# Redesigning a minibinder for a bacterial regulatory protein

The target is a bacterial regulatory protein, or possibly one domain of it, and the binder is a 90-residue minibinder. All structures here are predicted, and each effect comes from comparing modelled interfaces rather than from measurement.

Target sequence: MAAVTTEVLNIGFGNVVLRPRIVAILSARSSKDSKAVFSEPMKRLRDDAREAGRLVDATCGRRTQTLIVTDSGHVILSAIQSSTLAQRLGGSDEIRERT

Starting binder: DEPDFTIDIILYYNASDNFEALLKELVEGSGNGDDEEVRKELKKVLKRFRKLGKKEDEEDSEQERKELLQYFEKFIKKNFGLNVSFTIVN

Predicted complex (target, then binder):
């Protein structure tokens, strides 16, 4: 079955986001061991969205792994790793990081 | 010398409308960079990225966006001290 129109992205705990609304998905990892971290720039994005009344917490109390930014200016907190969300978006067409 | 973390940014489809605000917030206050020339360059890159995202296109447009993001990763690291890694997903 092909979803040719609007599809959703599963962001955990029964929450979904319309895929066309997604601008970017952000996460951070430590440069030393690649473990997930919640970097200062991501904290600032979250706090600014909260102040603007555009923060959505979809973590269900779990540790935030990912910020999802939408075209309405909302920031959604998710406990799902960004690599998992990228796979769910179905991306086979992606830019490679250069070394 | 090396930043403590890398921010992985996955850009979905046509991200141009809100990408400017996202980048401004990510870089503002980070790496102690707040330079007018840097802000002018940021605006230029974002304008180019928006233009490329509106070409329905095509193979050349996608390659140009990839090259622009690679330039942008280096620009951000040099001027803000942030390691970012961009990936585009359709």

The binder's first strand runs antiparallel to a target strand, with backbone hydrogen bonds from binder Asp4, Thr6, Asp8, Ile10 and Tyr12 to target Ser31, Arg29, Ser27, Ile25 and Val23. Binder Asp8 also forms a salt bridge with target Arg29, while binder Phe5 and Ile7 rest against target Pro41. Alongside, the binder's first helix sets Leu22 and Leu26 into a hydrophobic patch around target Leu26 and Leu45.

Each trial is compared with the baseline, the best design up to that point, which is initially the starting binder. Replacements are always in the binder.

Trial 1. Ile7Asn, Ile9Met and Leu26Trp together are predicted to weaken binding greatly. The model finds no reliable placement for this variant, so only the old contacts offer clues. Asparagine puts a polar group where binder Ile7 meets target Pro41, and tryptophan may be too bulky for the space between target Leu26, Pro41 and Leu45.

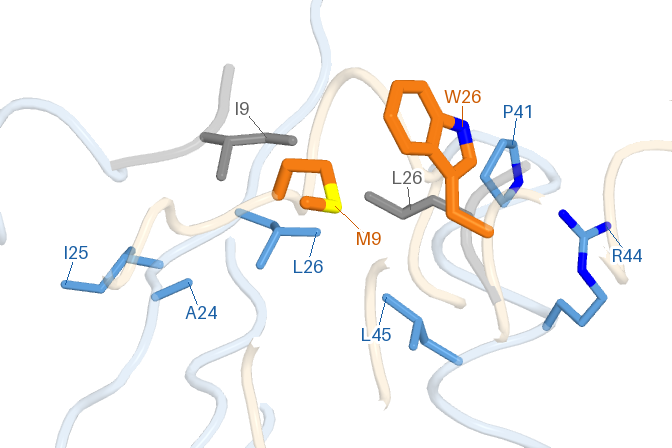
Leu26Trp and Ile9Met laid onto the baseline pose near target Leu26, Pro41 and Leu45, with old side chains gray, new ones orange and target residues blue. Each close-up shows one of several predicted models, with close polar atoms joined by dashes; the text follows the consensus of the predictions, so the two can differ.

Trial 2. With Tyr12Trp, Asn18Thr, Leu26Met and Lys66Ser, the binder is predicted to bind much more weakly. Its position is uncertain. Threonine may be unable to reproduce the hydrogen bond from binder Asn18 to the backbone of target Asp71, and tryptophan may crowd the site beside target Arg19, Ile22 and Leu89.

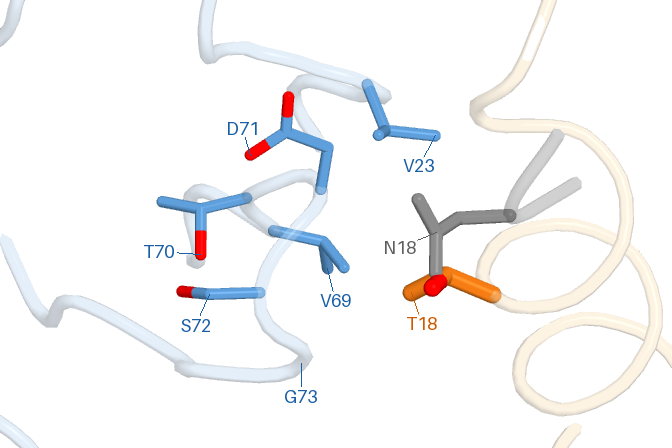
Asn18Thr near target Val23 and Asp71.

Trial 3. Ala15Ile, Glu25Gln and Ile88Gly are strongly disfavored by the calculation, which yields no trustworthy complex. Of these binder residues, only Glu25 has steady target contacts in the baseline, and they do not explain the loss. Glycine at position 88 could destabilize the binder's second strand, since it is a poor sheet former.

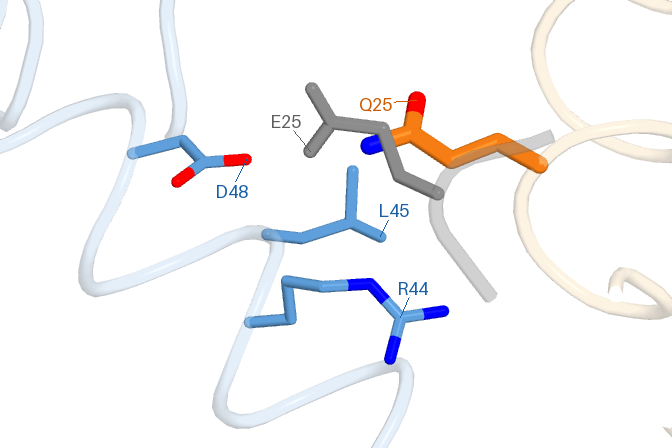
Glu25Gln near target Arg44, Leu45 and Asp48.

Trial 4. The combination of Thr6Phe, Gln63Tyr, Ser85Asn and Phe86Tyr is predicted to weaken binding sharply, and the docking is unresolved. Binder Thr6 both pairs with and leans against target Arg29, whereas the other positions make little or no contact. A phenyl ring may fit poorly there, though changes within the binder's fold could also matter.

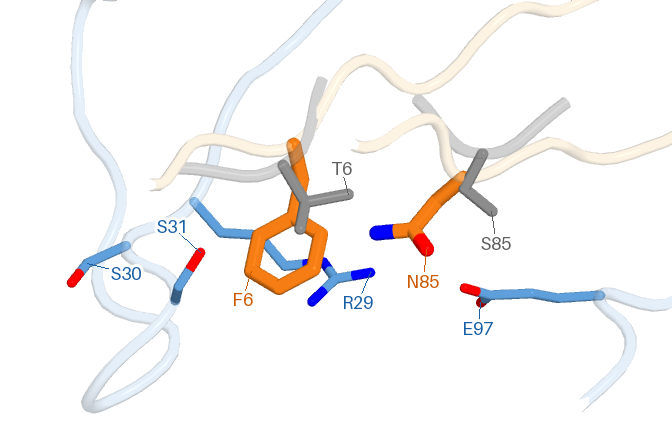
Thr6Phe and Ser85Asn laid onto the baseline pose near target Arg29 and Ser31.

Trial 5. Tyr12Asn with Glu28Lys is predicted to bind more tightly, and becomes the baseline. Binder Asn12 keeps the strand pairing with target Val23 and trades the tyrosine ring's contacts for a hydrogen bond to the backbone of target Ile22. At binder position 28, a backbone hydrogen bond to target Arg44 gives way to a salt bridge with target Asp48. Both changes supply a matching polar partner, so either could account for the gain.

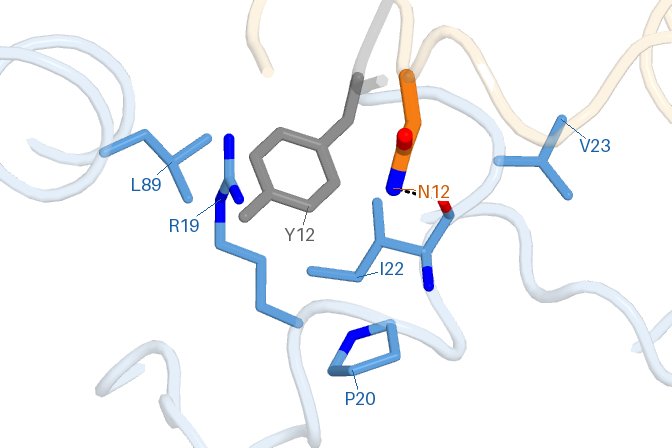
Tyr12Asn near target Arg19, Ile22, Val23 and Leu89.

Trial 6. Thr6Leu and Leu26Tyr are predicted to weaken binding substantially, with no dependable pose. Leucine lacks the branching next to the backbone that makes threonine well suited to a strand. Tyrosine again brings a large ring to the patch formed by target Leu26, Pro41 and Leu45, which may favor leucine's shape.

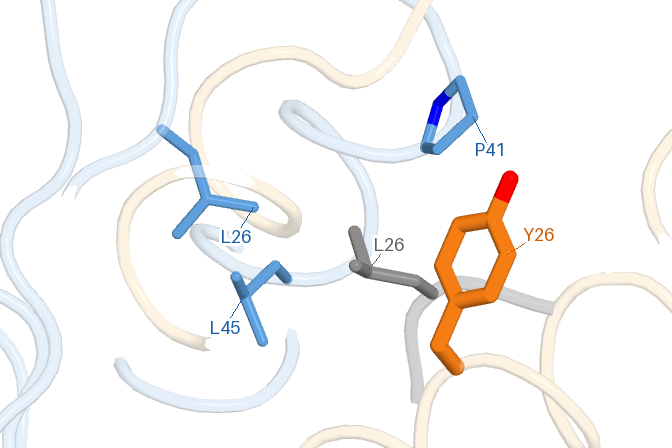
Leu26Tyr laid onto the baseline pose near target Leu26, Pro41 and Leu45.

Trial 7. Phe5His plus Ser85Ile is disfavored by the calculation. Binder Phe5 lies against target Ser39 and Pro41, but histidine only grazes target Val37 and Ser39, and binder Asp4 loses its backbone pairing with target Ser31. Binder Ile85 gains contact with target Arg29, apparently too little to compensate. The smaller, more polar ring probably anchors this end of the strand less well.

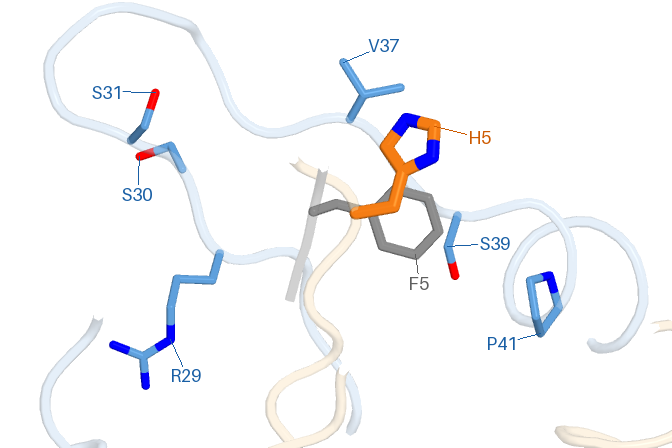
Phe5His near target Ser31, Val37, Ser39 and Pro41.

Trial 8. Asp1Ser, Pro3Ser, Phe5Tyr and Ile10Tyr are predicted to strengthen binding, and all are carried forward. Neither serine holds a steady contact, and binder Tyr5 preserves the ring's fit against target Ser39 and Pro41. Binder Tyr10 retains its contacts with target Ile25 and Ala86 while extending to target Ser82 and Ser83. Covering these small helix residues is a plausible source of the gain, although it is not tested alone.

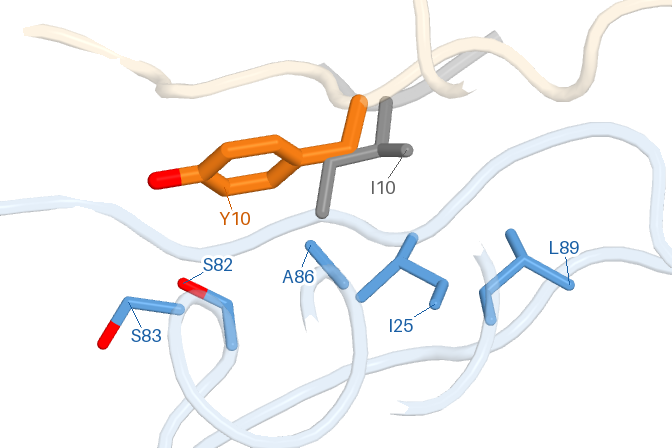
Ile10Tyr near target Ile25, Ser82, Ser83 and Ala86.

Trial 9. A variant carrying Thr6Ser, Leu11Tyr, Ala15Val and Gly29Tyr is predicted to bind more weakly. Binder Ser6 keeps the backbone pairing with target Arg29 but no longer nestles against it, and binder Val15 loses alanine's contact with target Val23. Binder Tyr10 and Asn12 also shed contacts. Binder Tyr29 newly reaches target Pro41 and Arg44, but the losses along the strand seem to count for more.

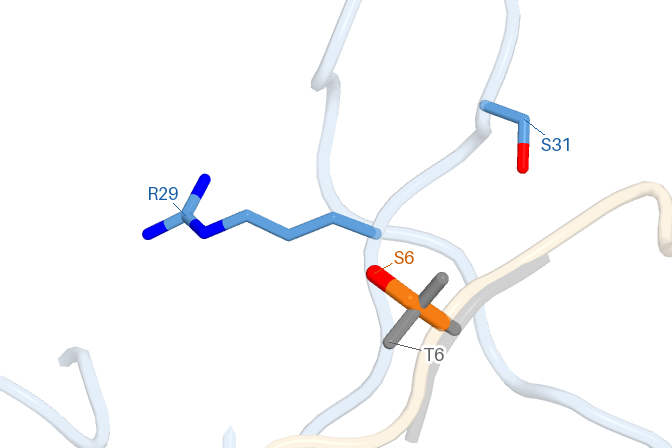
Thr6Ser near target Arg29 and Ser31.

Trial 10. Asn12His, Leu22Gln, Glu25Lys and Leu26Trp are heavily disfavored by the calculation. Binder His12 keeps several of asparagine's contacts but loses those with target Arg19 and Leu89. In the helix, binder Gln22 leaves target Leu26, and neither Lys25 nor Trp26 engages the target steadily. Loss of the helix's hydrophobic contacts is a likely cause.

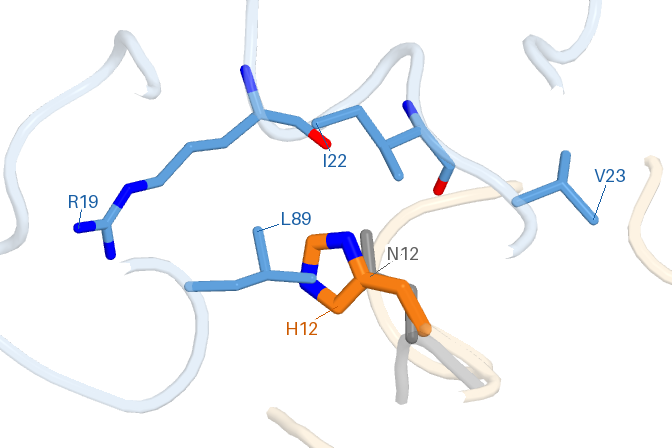
Asn12His near target Arg19, Ile22, Val23 and Leu89.

Trial 11. Thr6Ile, Ile9Val and Ala15Gln are favored by the calculation, giving a new baseline. Binder Ile6 and Val9 keep their predecessors' contacts with target Arg29 and Leu26, respectively. Binder Gln15 reaches much further than alanine, hydrogen bonding to target Asp71 and the backbone of target Pro20. Binder Phe19 and Leu22 now settle against target Val23, while Leu22 leaves target Leu26. The new hydrogen bonds are the most evident explanation, but the replacements share the credit.

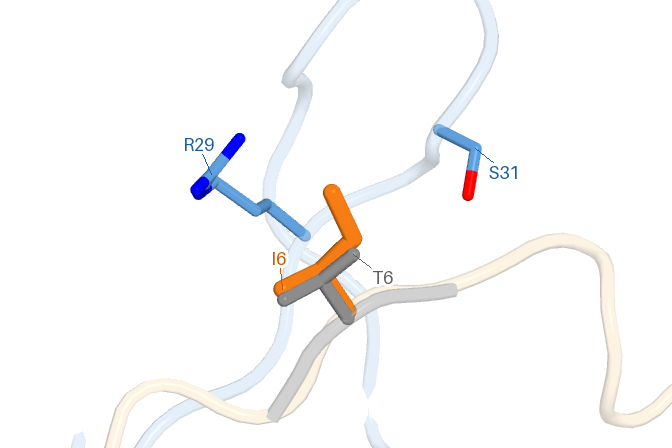
Thr6Ile near target Arg29 and Ser31.

Trial 12. Arg39Glu with Phe80Tyr leaves predicted binding about the same, so the baseline stays. Neither position has a steady target contact before or after, which may be why even a charge reversal is tolerated.

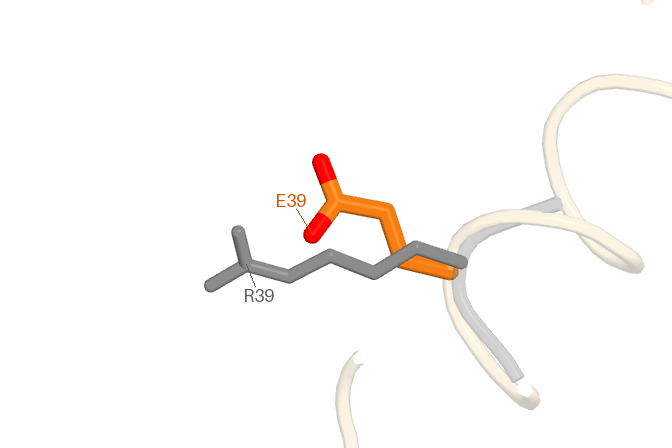
Arg39Glu, with no target residue close enough to be drawn.

Trial 13. Leu22Lys and Glu25Ile are predicted to weaken binding greatly. Binder Leu22 sits among target Val23, Ala24 and Val69, whereas lysine just brushes target Val23, and binder Ile25 scarcely reaches target Leu45. The binder shifts, and its Tyr5, Gln15 and Phe19 lose contacts. A charged side chain is probably ill suited to this nonpolar site.

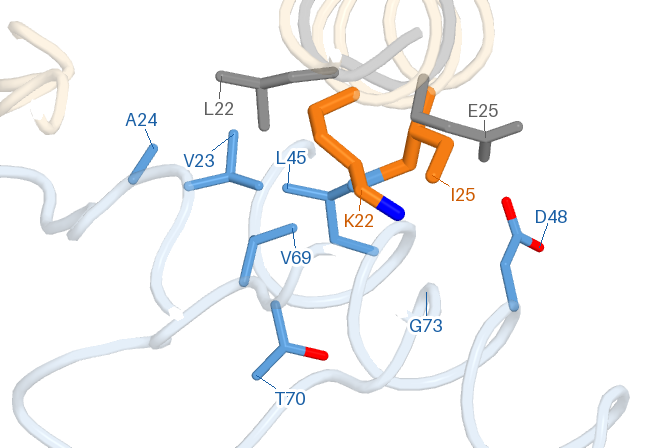
Leu22Lys and Glu25Ile near target Val23, Ala24, Leu45 and Val69.

Trial 14. With Glu2Arg, Asp8Glu, Tyr10Leu and Leu82Tyr, the design is predicted to bind far more weakly, and cannot be placed with confidence. Glutamate's extra length may disturb the salt bridge to target Arg29, leucine may cover less of target Ser82 and Ala86, and tyrosine at binder position 82 may crowd target Pro41.

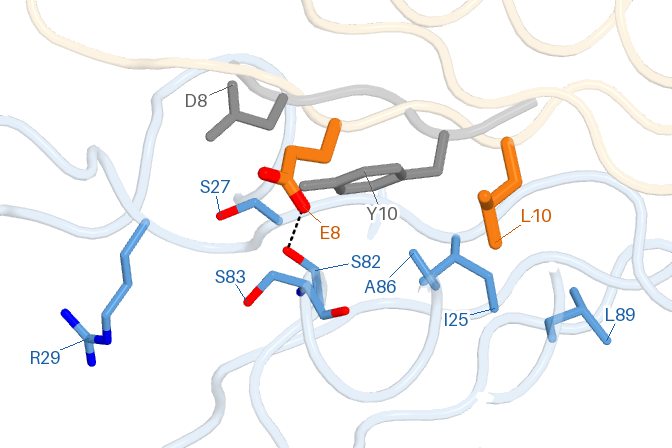
Tyr10Leu and Asp8Glu near target Ile25, Arg29, Ser82 and Ala86.

Trial 15. Ser3Ala, Ile7Glu, Gln15Leu and Glu25Gln are strongly disfavored by the calculation, and no reliable arrangement emerges. Glutamate brings a charge to the nonpolar contact between binder position 7 and target Pro41. Leucine cannot make the side-chain hydrogen bonds available to binder Gln15. Either could be costly.

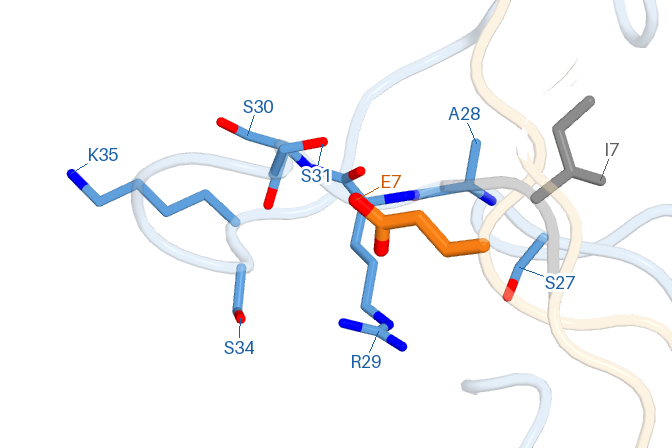
Ile7Glu laid onto the baseline pose near target Ser27, Ala28 and Arg29.

Trial 16. Glu25Gln with Asn90Gln is predicted to strengthen binding, and both are kept. Binder Glu25 lies near the like charge of target Asp48; neutral glutamine removes that repulsion and rests against target Leu45. Binder Gln90 makes no steady contact, so position 25 is the likelier contributor. This suggests that the losses in trials 3 and 15 arise from the replacements accompanying Glu25Gln.

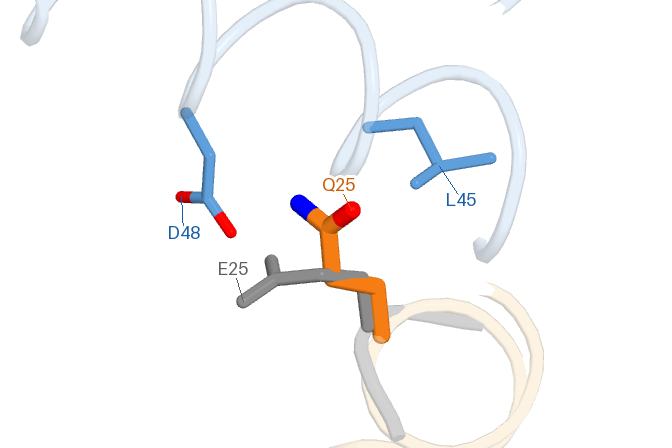
Glu25Gln near target Leu45 and Asp48.

Trial 17. The pair Ser16Ala and Phe19Leu is predicted to bind much more weakly. Binder position 16 stays clear of the target, but Leu19 hardly reaches target Val23, which phenylalanine contacts. Binder Leu22 also loses target Val23 and Ala24, so the ring may help seat the whole helix.

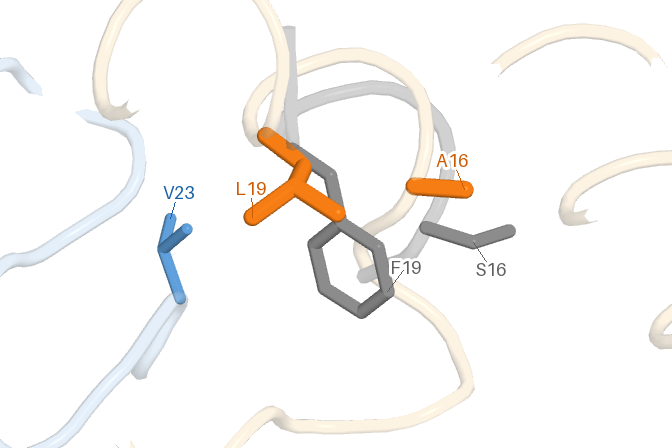
Phe19Leu and Ser16Ala near target Val23.

Trial 18. Asn18Lys, Arg48Lys and Glu64Lys are predicted to weaken binding. Binder Lys18 keeps asparagine's contact with target Val23 and adds target Asp71, though without a salt bridge. The other replacements make no steady contact. Binder Leu22 loses target Val23 and Ala24, and binder Leu82 loses target Pro41, which may outweigh the added contact.

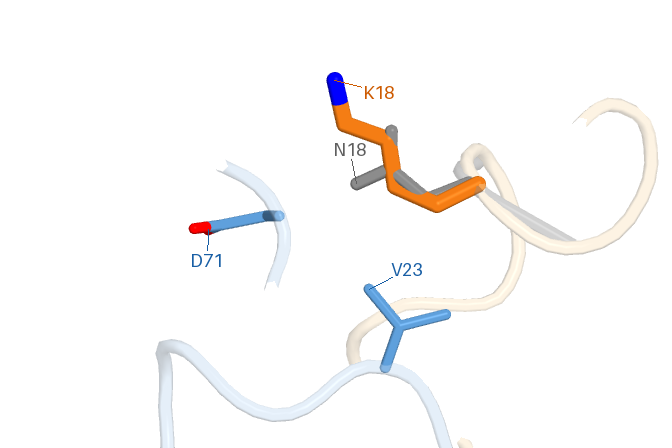
Asn18Lys near target Val23 and Asp71.

Trial 19. Ser3Tyr, Leu11Met, Asn18Gln and Leu22Val are disfavored by the calculation by a wide margin. Binder Tyr3 and Met11 offer little contact. Binder Gln18 reaches target Asp71, but binder Gln15 no longer lies against it. The shorter binder Val22 touches target Leu26 and Val69 while giving up target Val23 and Ala24, suggesting that this site depends on shape as well as hydrophobicity.

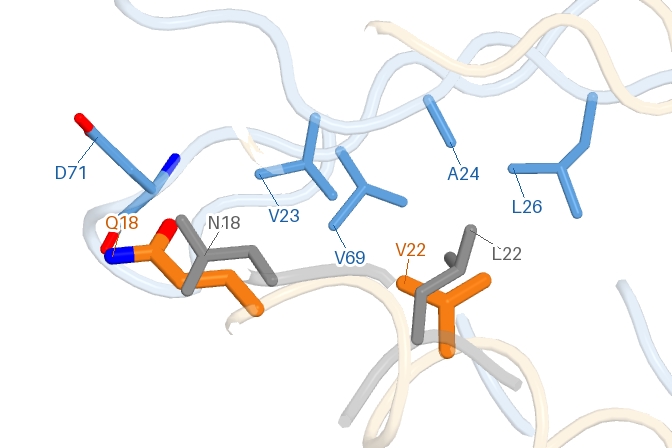
Leu22Val and Asn18Gln near target Val23, Ala24, Val69 and Asp71.

The best design is the one from trial 16, combining the replacements from trials 5, 8, 11 and 16. It is predicted to bind far more tightly than the start, with a confidently modelled interface.

Final binder: SESDYIIDVYLNYNQSDNFEALLKQLVKGSGNGDDEEVRKELKKVLKRFRKLGKKEDEEDSEQERKELLQYFEKFIKKNFGLNVSFTIVQ

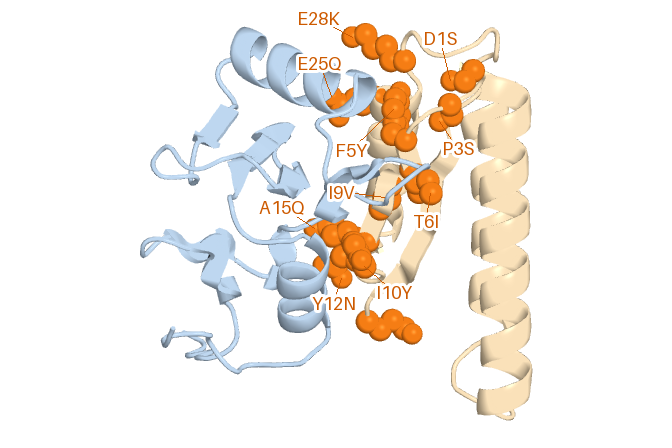
The final complex, with the target pale blue, the binder pale orange and side chains that differ from the start as orange spheres.

What does this target want from a binder? Because replacements come in groups, each preference is an inference. The predictions favor a strand paired along target Val23 to Ser31. On that binder strand, they favor phenylalanine or tyrosine at 5 and isoleucine at 7 against target Pro41, isoleucine or threonine at 6 and aspartate at 8 beside target Arg29, and tyrosine at 10 over target Ser82 to Ala86. Around the strand's far end, they favor amides that can hydrogen bond, binder Asn12 and Gln15.

In the binder's helix, the predictions favor keeping Asn18, Phe19 and Leu22 around target Val23. Near target Asp48, they favor neutral glutamine at binder position 25 and lysine at 28. Binder Leu26 is best kept too: it has no steady contact in the final model, but every variant replacing it fares much worse. The changes to avoid, by these predictions, are polar or charged side chains at binder positions 7 and 22, smaller ones at 19 and 22, nonpolar replacements at 15, and large rings at 26.